# Fitting an antibody to the loops and strands of a DUF3224 protein

The surface this antibody covers has an acidic loop that runs into alanines, a leucine and glycines, alongside hydrophobic side chains from nearby strands and the chain's tail. It belongs to a DUF3224 domain-containing protein from Sphaerobolus stellatus. All structures and binding effects here are inferred by computation, not observed in experiments.

Target: MSSTSIKGTISSDPFGSSPTARFIFVMNGKPNGTFVANNNVALTPFKSTSALFTYDEEAALGGTNAYSGTIGAGKFSVTLEDNSTLTADIVGGPADSQSISGSGNWQFALSPH

Starting antibody Fv: VH: QVQLVQSGAEVKKPGSSVKVSCKASGGIISNIDLSWVRQAPGQGLEWMGWILRSFGRINYAQKFQGRVIITADESSNTAYMELNSLKSEDTAVYYCAKLKVFANLEIERIVTQTPVIWGQGTMVTVSS VL: DIVLTQTPLSLPVSLGDQASISCRSSQSVVSSNGKTYVHWYLQKPGQSPKLLIYKTSNRASGVPDRFSGSGSGTDFTLKISRVEAEDLGVYFCSQADPNGVITFGAGTKLELK

Folding the sequences together gives this model.
Amino acid sequence: MSSTSIKGTISSDPFGSSPTARFIFVMNGKPNGTFVANNNVALTPFKSTSALFTYDEEAALGGTNAYSGTIGAGKFSVTLEDNSTLTADIVGGPADSQSISGSGNWQFALSPH
Amino acid sequence: QVQLVQSGAEVKKPGSSVKVSCKASGGIISNIDLSWVRQAPGQGLEWMGWILRSFGRINYAQKFQGRVIITADESSNTAYMELNSLKSEDTAVYYCAKLKVFANLEIERIVTQTPVIWGQGTMVTVSS
Amino acid sequence: DIVLTQTPLSLPVSLGDQASISCRSSQSVVSSNGKTYVHWYLQKPGQSPKLLIYKTSNRASGVPDRFSGSGSGTDFTLKISRVEAEDLGVYFCSQADPNGVITFGAGTKLELK
């Protein structure tokens, strides 16, 4: 029931004209976190300034996270191992929706509790 | 899924050092929050320290401060724990373990953390 | 450091029995959300520990529902509603303090009578 969303940007890394398997999600503002991901196959370049990271109550953020989902037809949607999600309306990407999977890692500067 | 494979058993003399390796597969070691835990024969679990690569932090248990060094080598995808000035009471199985960290992102605080994937363990015997 | 005291240290049972294992912390560790957390592991003979319960009451993936965890403040309990042969071994509780120092209880050996 309780979920929290954090806005950010997402893009192929590097963003350009050539397909790449790497993409990065960067949180807007607080907290300053990034998710650096490698998809199992290269993807048509894409980006969004309106991506959302959605998680329940407390995020499980340590280390590498596998994900699976879809990209294409102007949409990006993946679910991480802990059932958190990254979603966006995107510019670019495949014309038709297709499956994606891969893994990524979080990077944060967080204080102890 | 990440797997952690540790180096083989070692026999050491008091006063020497040991360096136990922990090689990751199914993941990149520099992306793994990793803890070291030991277990003396017939005894419980004792935390030694962790490296939280996703948070840029490292911490050692007070008991081991000054004797333990936890490092990682990206090129070999391997983490290491080095324990110096060995004593007979350091005889134990040494484990590396991937940590899961729980955080409240709204207030930027770590809430708790727990080992979730363990290596097979490395027996280190310290005897004269 | 926080000390976790488990009782009993040895728990002889018959298969089919209910089992209850206590973990008491030397002081309350209140997280940023006002809650206290303990984690539970099972170590079977010759194996590495395996996570059973995290954040006091949440079963890890693949853990049967005969395992339940509860507690608050300084007193925490792991219950097994009907002990099976694969449940035998040593149970540990753990906690992380505000600085991320991890401590374990001494263990409870669940064994056949």

The prefixes H: and L: mark the antibody's heavy and light chains, and residues without a prefix are the target's. Numbering is sequential along each chain. Each step edits the template, meaning the best design so far, and is compared with it.

## The heavy-chain loops and their light-chain neighbours

Step 1. What does H:N104K, a new positive charge in CDR-H3, do?

Prediction: It ranks lower, and the template stays. H:Asn104 has no consistent contact with the target, and the lysine variant cannot be placed reliably, so the contacts offer no explanation.

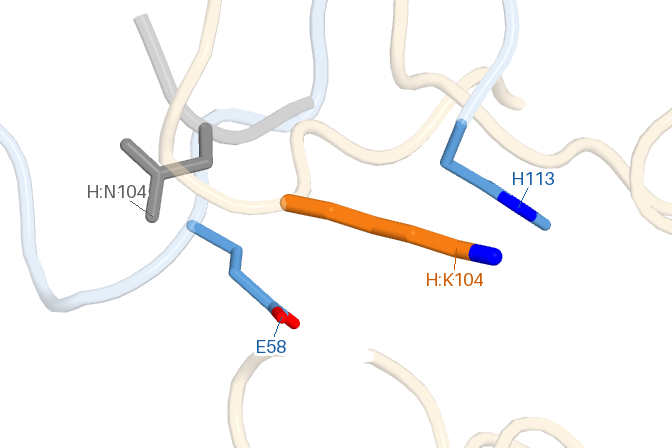
H:N104K laid onto the template's pose near Glu58 and His113, with the old side chain gray, the new one orange and target residues blue. Only one of the repeated predictions is pictured each time, with dashes for its possible hydrogen bonds; some don't hold up in repeat predictions, and the text doesn't count them.

Step 2. How does removing a CDR-H2 side chain with H:S54G fare?

Prediction: The edit is predicted to be neutral and is not kept. H:Ser54 forms a backbone-to-backbone hydrogen bond with Phe108, which glycine only grazes. CDR-H3 also loses packing against Thr4, Phe53 and His113, while H:Lys100 gains a salt bridge to Glu81. These shifts may offset one another.

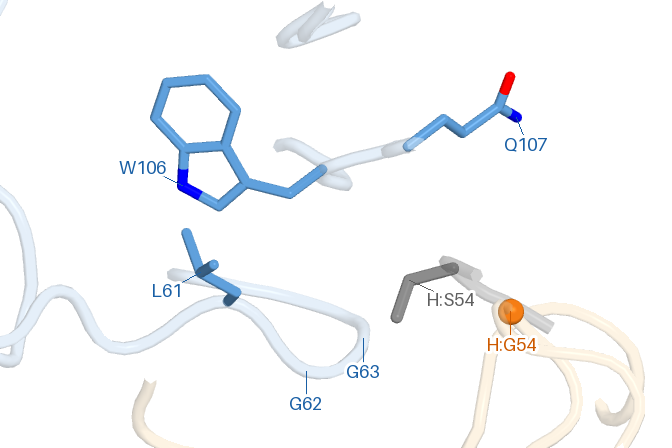
H:S54G beside Leu61, Gly62, Gly63, Trp106 and Gln107.

Step 3. What about adding a charge to each chain with H:S54D + L:Y37K?

Prediction: The pair underperforms in silico and is dropped. In the template, H:Ser54 bonds to the Phe108 backbone and L:Tyr37, in CDR-L1, hydrogen-bonds to Glu58. The variant's binding geometry is uncertain. Holding aspartate against backbone carbonyls could be costly, but either edit may be responsible.

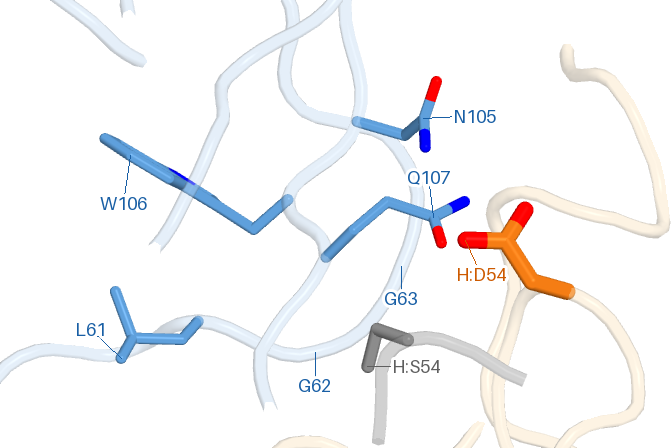
H:S54D laid onto the template's pose, with Leu61 to Gly63 and Asn105 to Gln107.

Step 4. What comes of L:A96L, a larger hydrophobic side chain in CDR-L3?

Prediction: The design ranks about level, so alanine stays. Neither residue engages the target steadily, which may explain the indifference. Elsewhere, a salt bridge forms between H:Lys100 and Glu81, and H:Glu108 loses its backbone hydrogen bond with Ser111.

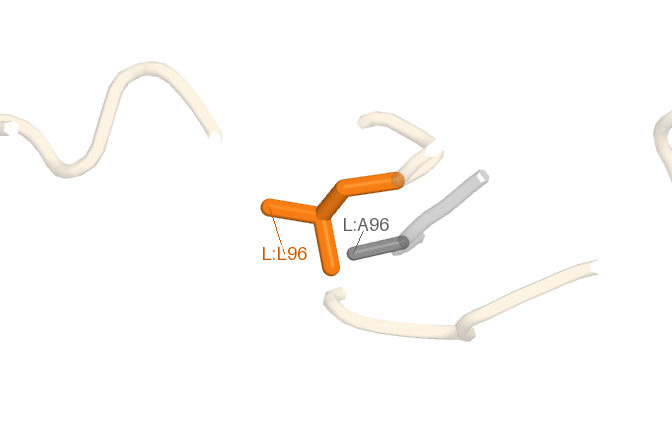
L:A96L, with no target residue close enough to draw.

Step 5. How does the interface respond to H:D33K, a charge reversal in CDR-H1?

Prediction: The modelled interface deteriorates, and aspartate is retained. H:Asp33 rests against Gly62, whereas the lysine variant has no dependable placement. Because glycine allows a close approach to the target's backbone, there may be too little room for a long, positive side chain.

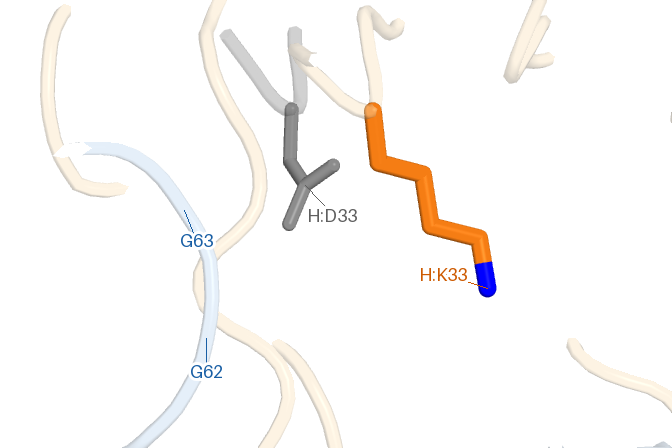
H:D33K next to Gly62 and Gly63.

## The light chain at the acidic loop

Step 6. What happens with L:V29I + L:Y37F, both in CDR-L1?

Prediction: The pair ranks higher and becomes the template. L:Tyr37 hydrogen-bonds to Glu58, while L:Phe37, lacking the hydroxyl, packs against it. Neither L:Val29 nor L:Ile29 keeps contact with the target. Elsewhere, L:Lys55 gains a salt bridge to Glu57 and H:Ser54 a hydrogen bond to the Gly63 backbone. The hydroxyl appears dispensable in this pairing, perhaps because a ring can lie along glutamate's nonpolar stem, but neither edit can be credited alone.

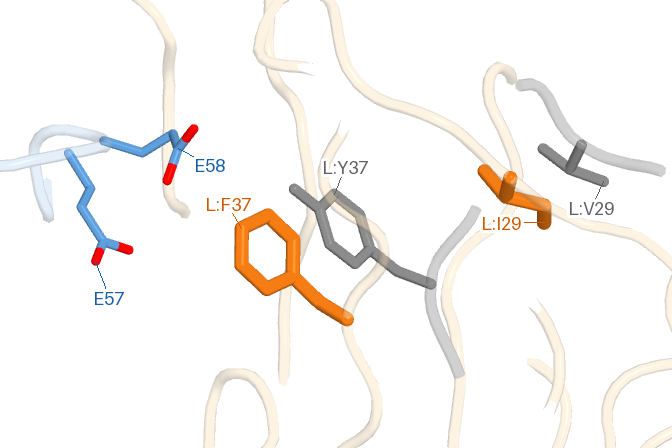
L:V29I + L:Y37F, shown with Glu57 and Glu58.

## CDR-H2 and the adjoining CDR-H3 residues

Step 7. Does exchanging one positive residue for another with H:R53K matter?

Prediction: It is expected to make little difference and is not adopted. Arginine and lysine both merely brush Gln107, so the swap preserves the charge and the marginal contact.

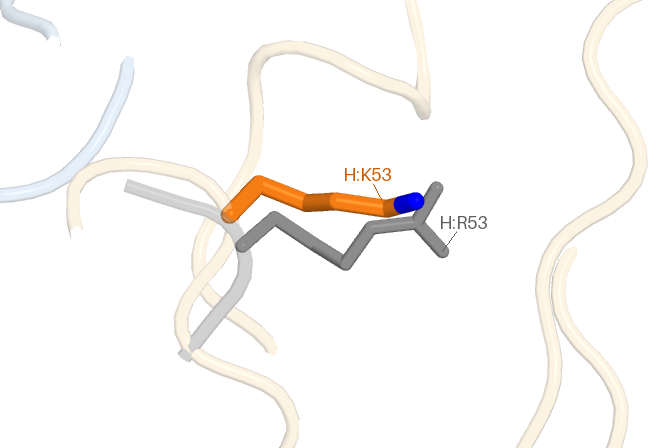
H:R53K, with no target residue within drawing range.

Step 8. How does H:S54N + H:K100R, which enlarges both side chains, compare?

Prediction: It is predicted to be deleterious, leaving the template unchanged. H:Ser54 hydrogen-bonds to the backbones of Gly63 and Phe108, and H:Lys100 lies against Ala60. The variant's contacts cannot be assigned with confidence. Both substitutions larger than H:Ser54 now rank lower while glycine is tolerated, which suggests limited space, although each larger residue arrives with another edit.

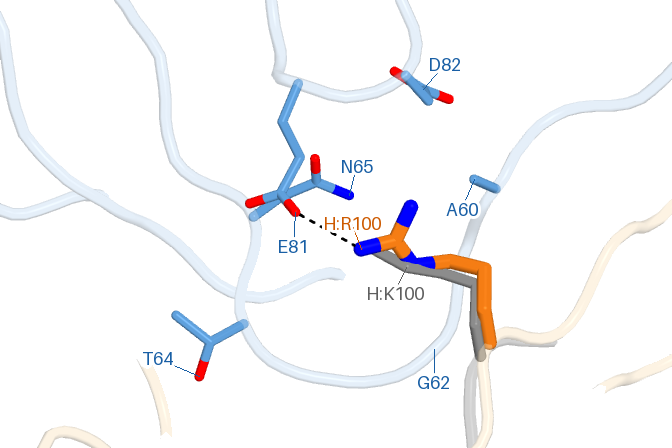
H:K100R among Ala60, Gly62, Thr64, Asn65, Glu81 and Asp82.

Step 9. What follows from the hydrophobic swaps H:F55M + H:L99W?

Prediction: The design ranks far lower and is set aside. H:Phe55 sits against Leu61, Phe108 and Leu110, while H:Leu99 has no lasting target contact. No trustworthy arrangement emerges for the variant. Flexible methionine may cover that hydrophobic patch less well than a flat ring, or bulky tryptophan may distort the base of CDR-H3.

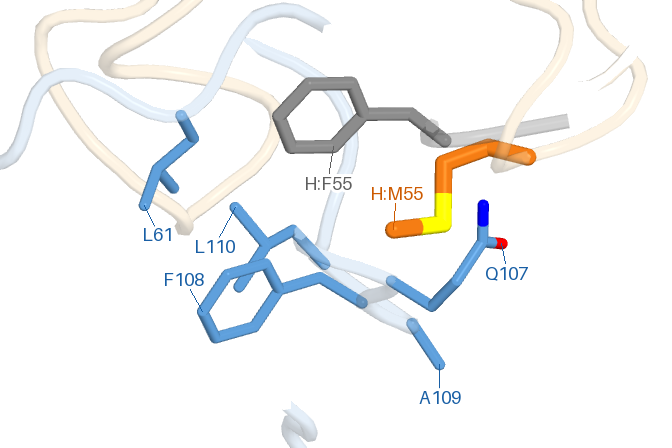
H:F55M laid onto the template's pose, facing Leu61 and Gln107 to Leu110.

Step 10. Where does H:R53E + H:N104H land?

Prediction: The pair is expected to hurt and is discarded. H:Arg53 only skims Gln107, H:Asn104 has no regular partner, and the variant's position is unresolved. The contacts leave the result unexplained, though extra negative charge could be unwelcome near an acidic surface.

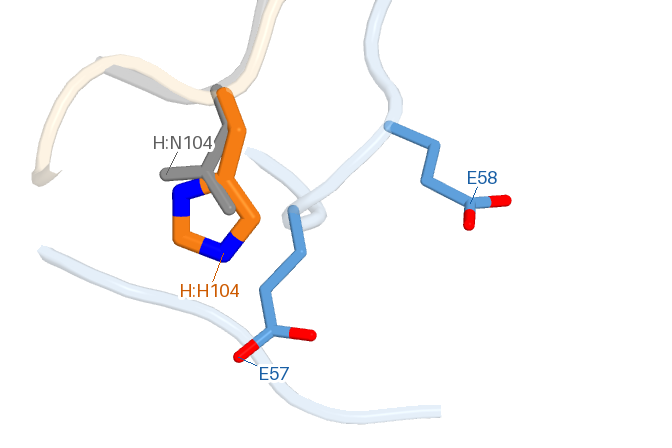
H:N104H near Glu57 and Glu58.

## CDR-H3 along the alanine stretch

Step 11. What is the effect of replacing a lysine in each chain with H:K100N + L:K35Y?

Prediction: The modelled interface improves, and both edits carry forward. H:Asn100 packs against Ala60 just as lysine does. L:Lys35 forms a salt bridge with Glu57, while L:Tyr35 finds no stable partner.

Around them, H:Asn31 gains a hydrogen bond to Asn105, H:Ser54 settles against Gly62, and H:Phe102 meets Glu58. Meanwhile, H:Ala103 loses its backbone bond with Ala59, H:Leu105 its packing on Ala59, and H:Val111 its packing on Glu58. The benefit may come from this resettling, though the edits' shares are unknown. Exposed salt bridges often contribute little, since water already satisfies their charges.

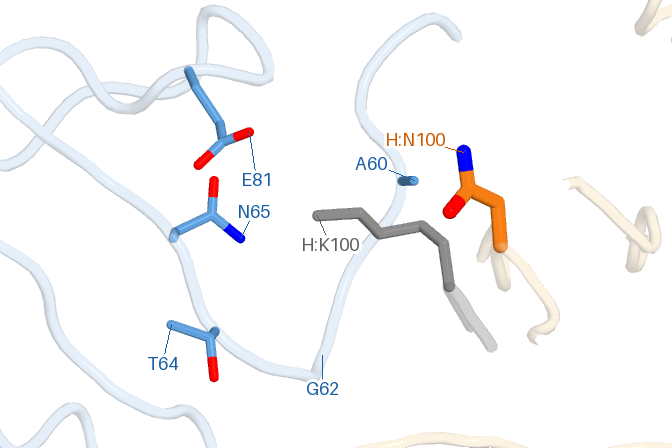
H:K100N with Ala60, Gly62, Thr64, Asn65 and Glu81.

Step 12. What does adding a hydroxyl through H:F102Y change?

Prediction: It outperforms the template in silico by a wide margin and replaces it. Both rings lie against Glu58, Ala59 and Ala60, so the contacts do not account for the gain. One possibility is that tyrosine keeps the packing over the alanines while its polar tip better suits the exposed, acidic surroundings.

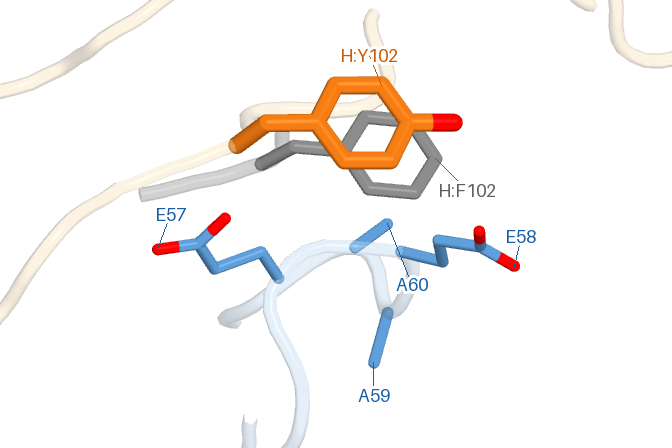
H:F102Y alongside Glu57, Glu58, Ala59 and Ala60.

Step 13. How does H:N104K + H:T114V fare in CDR-H3?

Prediction: The combination is predicted to be beneficial and joins the template. H:Asn104 and H:Lys104 each make only glancing contact with Tyr55, and neither H:Thr114 nor H:Val114 holds onto the target. H:Glu106 gains a hydrogen bond to Tyr55, while H:Arg53 loses a backbone hydrogen bond to Gln107 and H:Leu105 stops packing against Ile6 and Pro31.

H:N104K alone ranks lower in step 1. The difference could come from H:T114V or from the edits adopted in between, so the lysine itself cannot be given the credit.

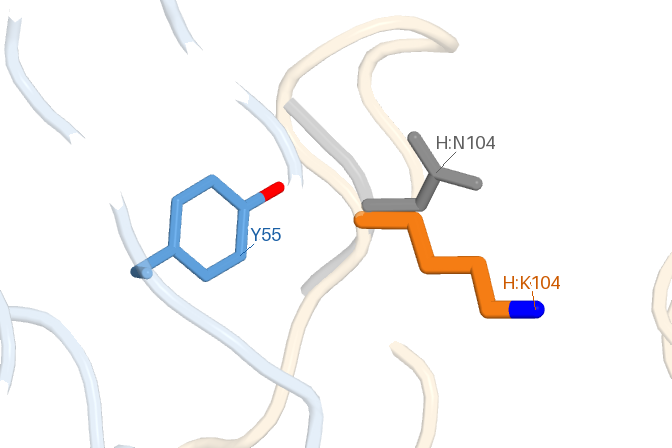
H:N104K beside Tyr55.

## CDR-H1 at the target's strand

Step 14. What happens when H:N31L trades an amide for a hydrocarbon of similar size?

Prediction: It ranks lower, so asparagine stays. H:Asn31 both packs against Asn105 and hydrogen-bonds to it, whereas H:Leu31 instead makes a backbone hydrogen bond to Gln107. Leucine's side chain cannot hydrogen-bond, so the lost polar match is a plausible cause.

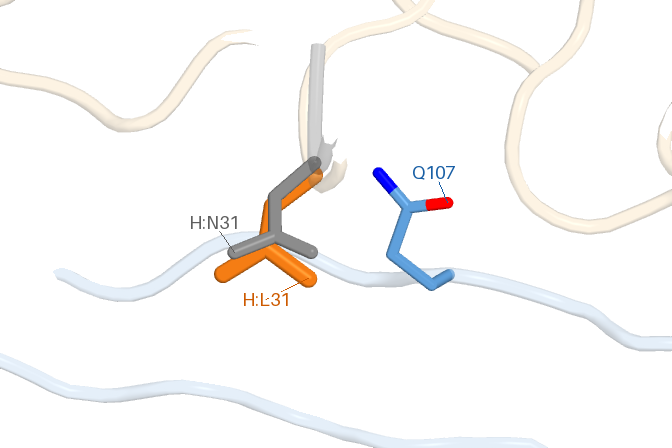
H:N31L near Gln107, with the old binder laid onto the new pose.

## What the target wants

The best design is the template from step 13, which ranks far higher than the start and has a confidently predicted interface. It carries H:K100N + H:F102Y + H:N104K + H:T114V + L:V29I + L:K35Y + L:Y37F.

Final Fv: VH: QVQLVQSGAEVKKPGSSVKVSCKASGGIISNIDLSWVRQAPGQGLEWMGWILRSFGRINYAQKFQGRVIITADESSNTAYMELNSLKSEDTAVYYCAKLNVYAKLEIERIVTQVPVIWGQGTMVTVSS VL: DIVLTQTPLSLPVSLGDQASISCRSSQSIVSSNGYTFVHWYLQKPGQSPKLLIYKTSNRASGVPDRFSGSGSGTDFTLKISRVEAEDLGVYFCSQADPNGVITFGAGTKLELK

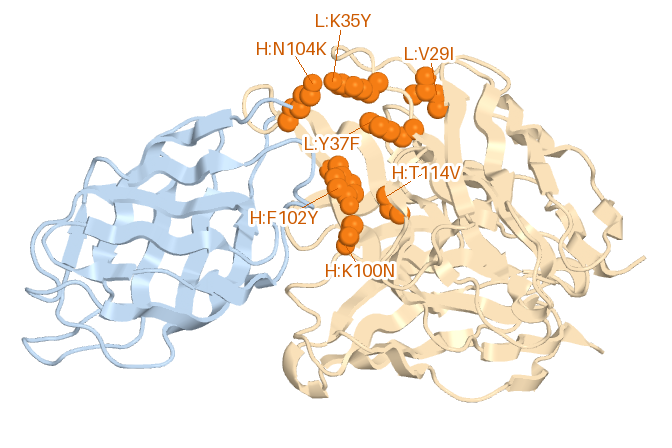
The whole final complex, with the target pale blue, the binder pale orange and side chains that differ from the start as orange spheres.

The predictions favor an interface carried by the heavy chain. Along the target's loop, the clearest preference is for tyrosine over phenylalanine at H:Tyr102, lying over Ala59 and Ala60. Beside it, H:Asn100 packs against Ala60 and H:Val101 pairs with the Leu61 backbone. Short polar side chains appear to suit the neighbouring surface: H:Asn31 at Asn105, H:Ser54 at Gly62, Gly63 and the Phe108 backbone, and H:Asp33 in preference to lysine.

Hydrophobic H:Phe55 and H:Leu105 cover the patch around Leu61 and Phe108. H:Glu106 hydrogen-bonds to Tyr55, H:Glu108 and H:Arg57 to Ser111, and L:Lys55 to the Glu57 backbone. These roles rest on the modelled contacts, since none of these residues is edited alone.

The predictions argue against leucine in place of H:Asn31 and lysine in place of H:Asp33. Less certainly, because the edits come in pairs, they discourage enlarging H:Ser54 or H:Leu99 and removing the ring of H:Phe55. They also give no general reward for positive charge near the acidic loop, where fit seems to count for more than salt bridges.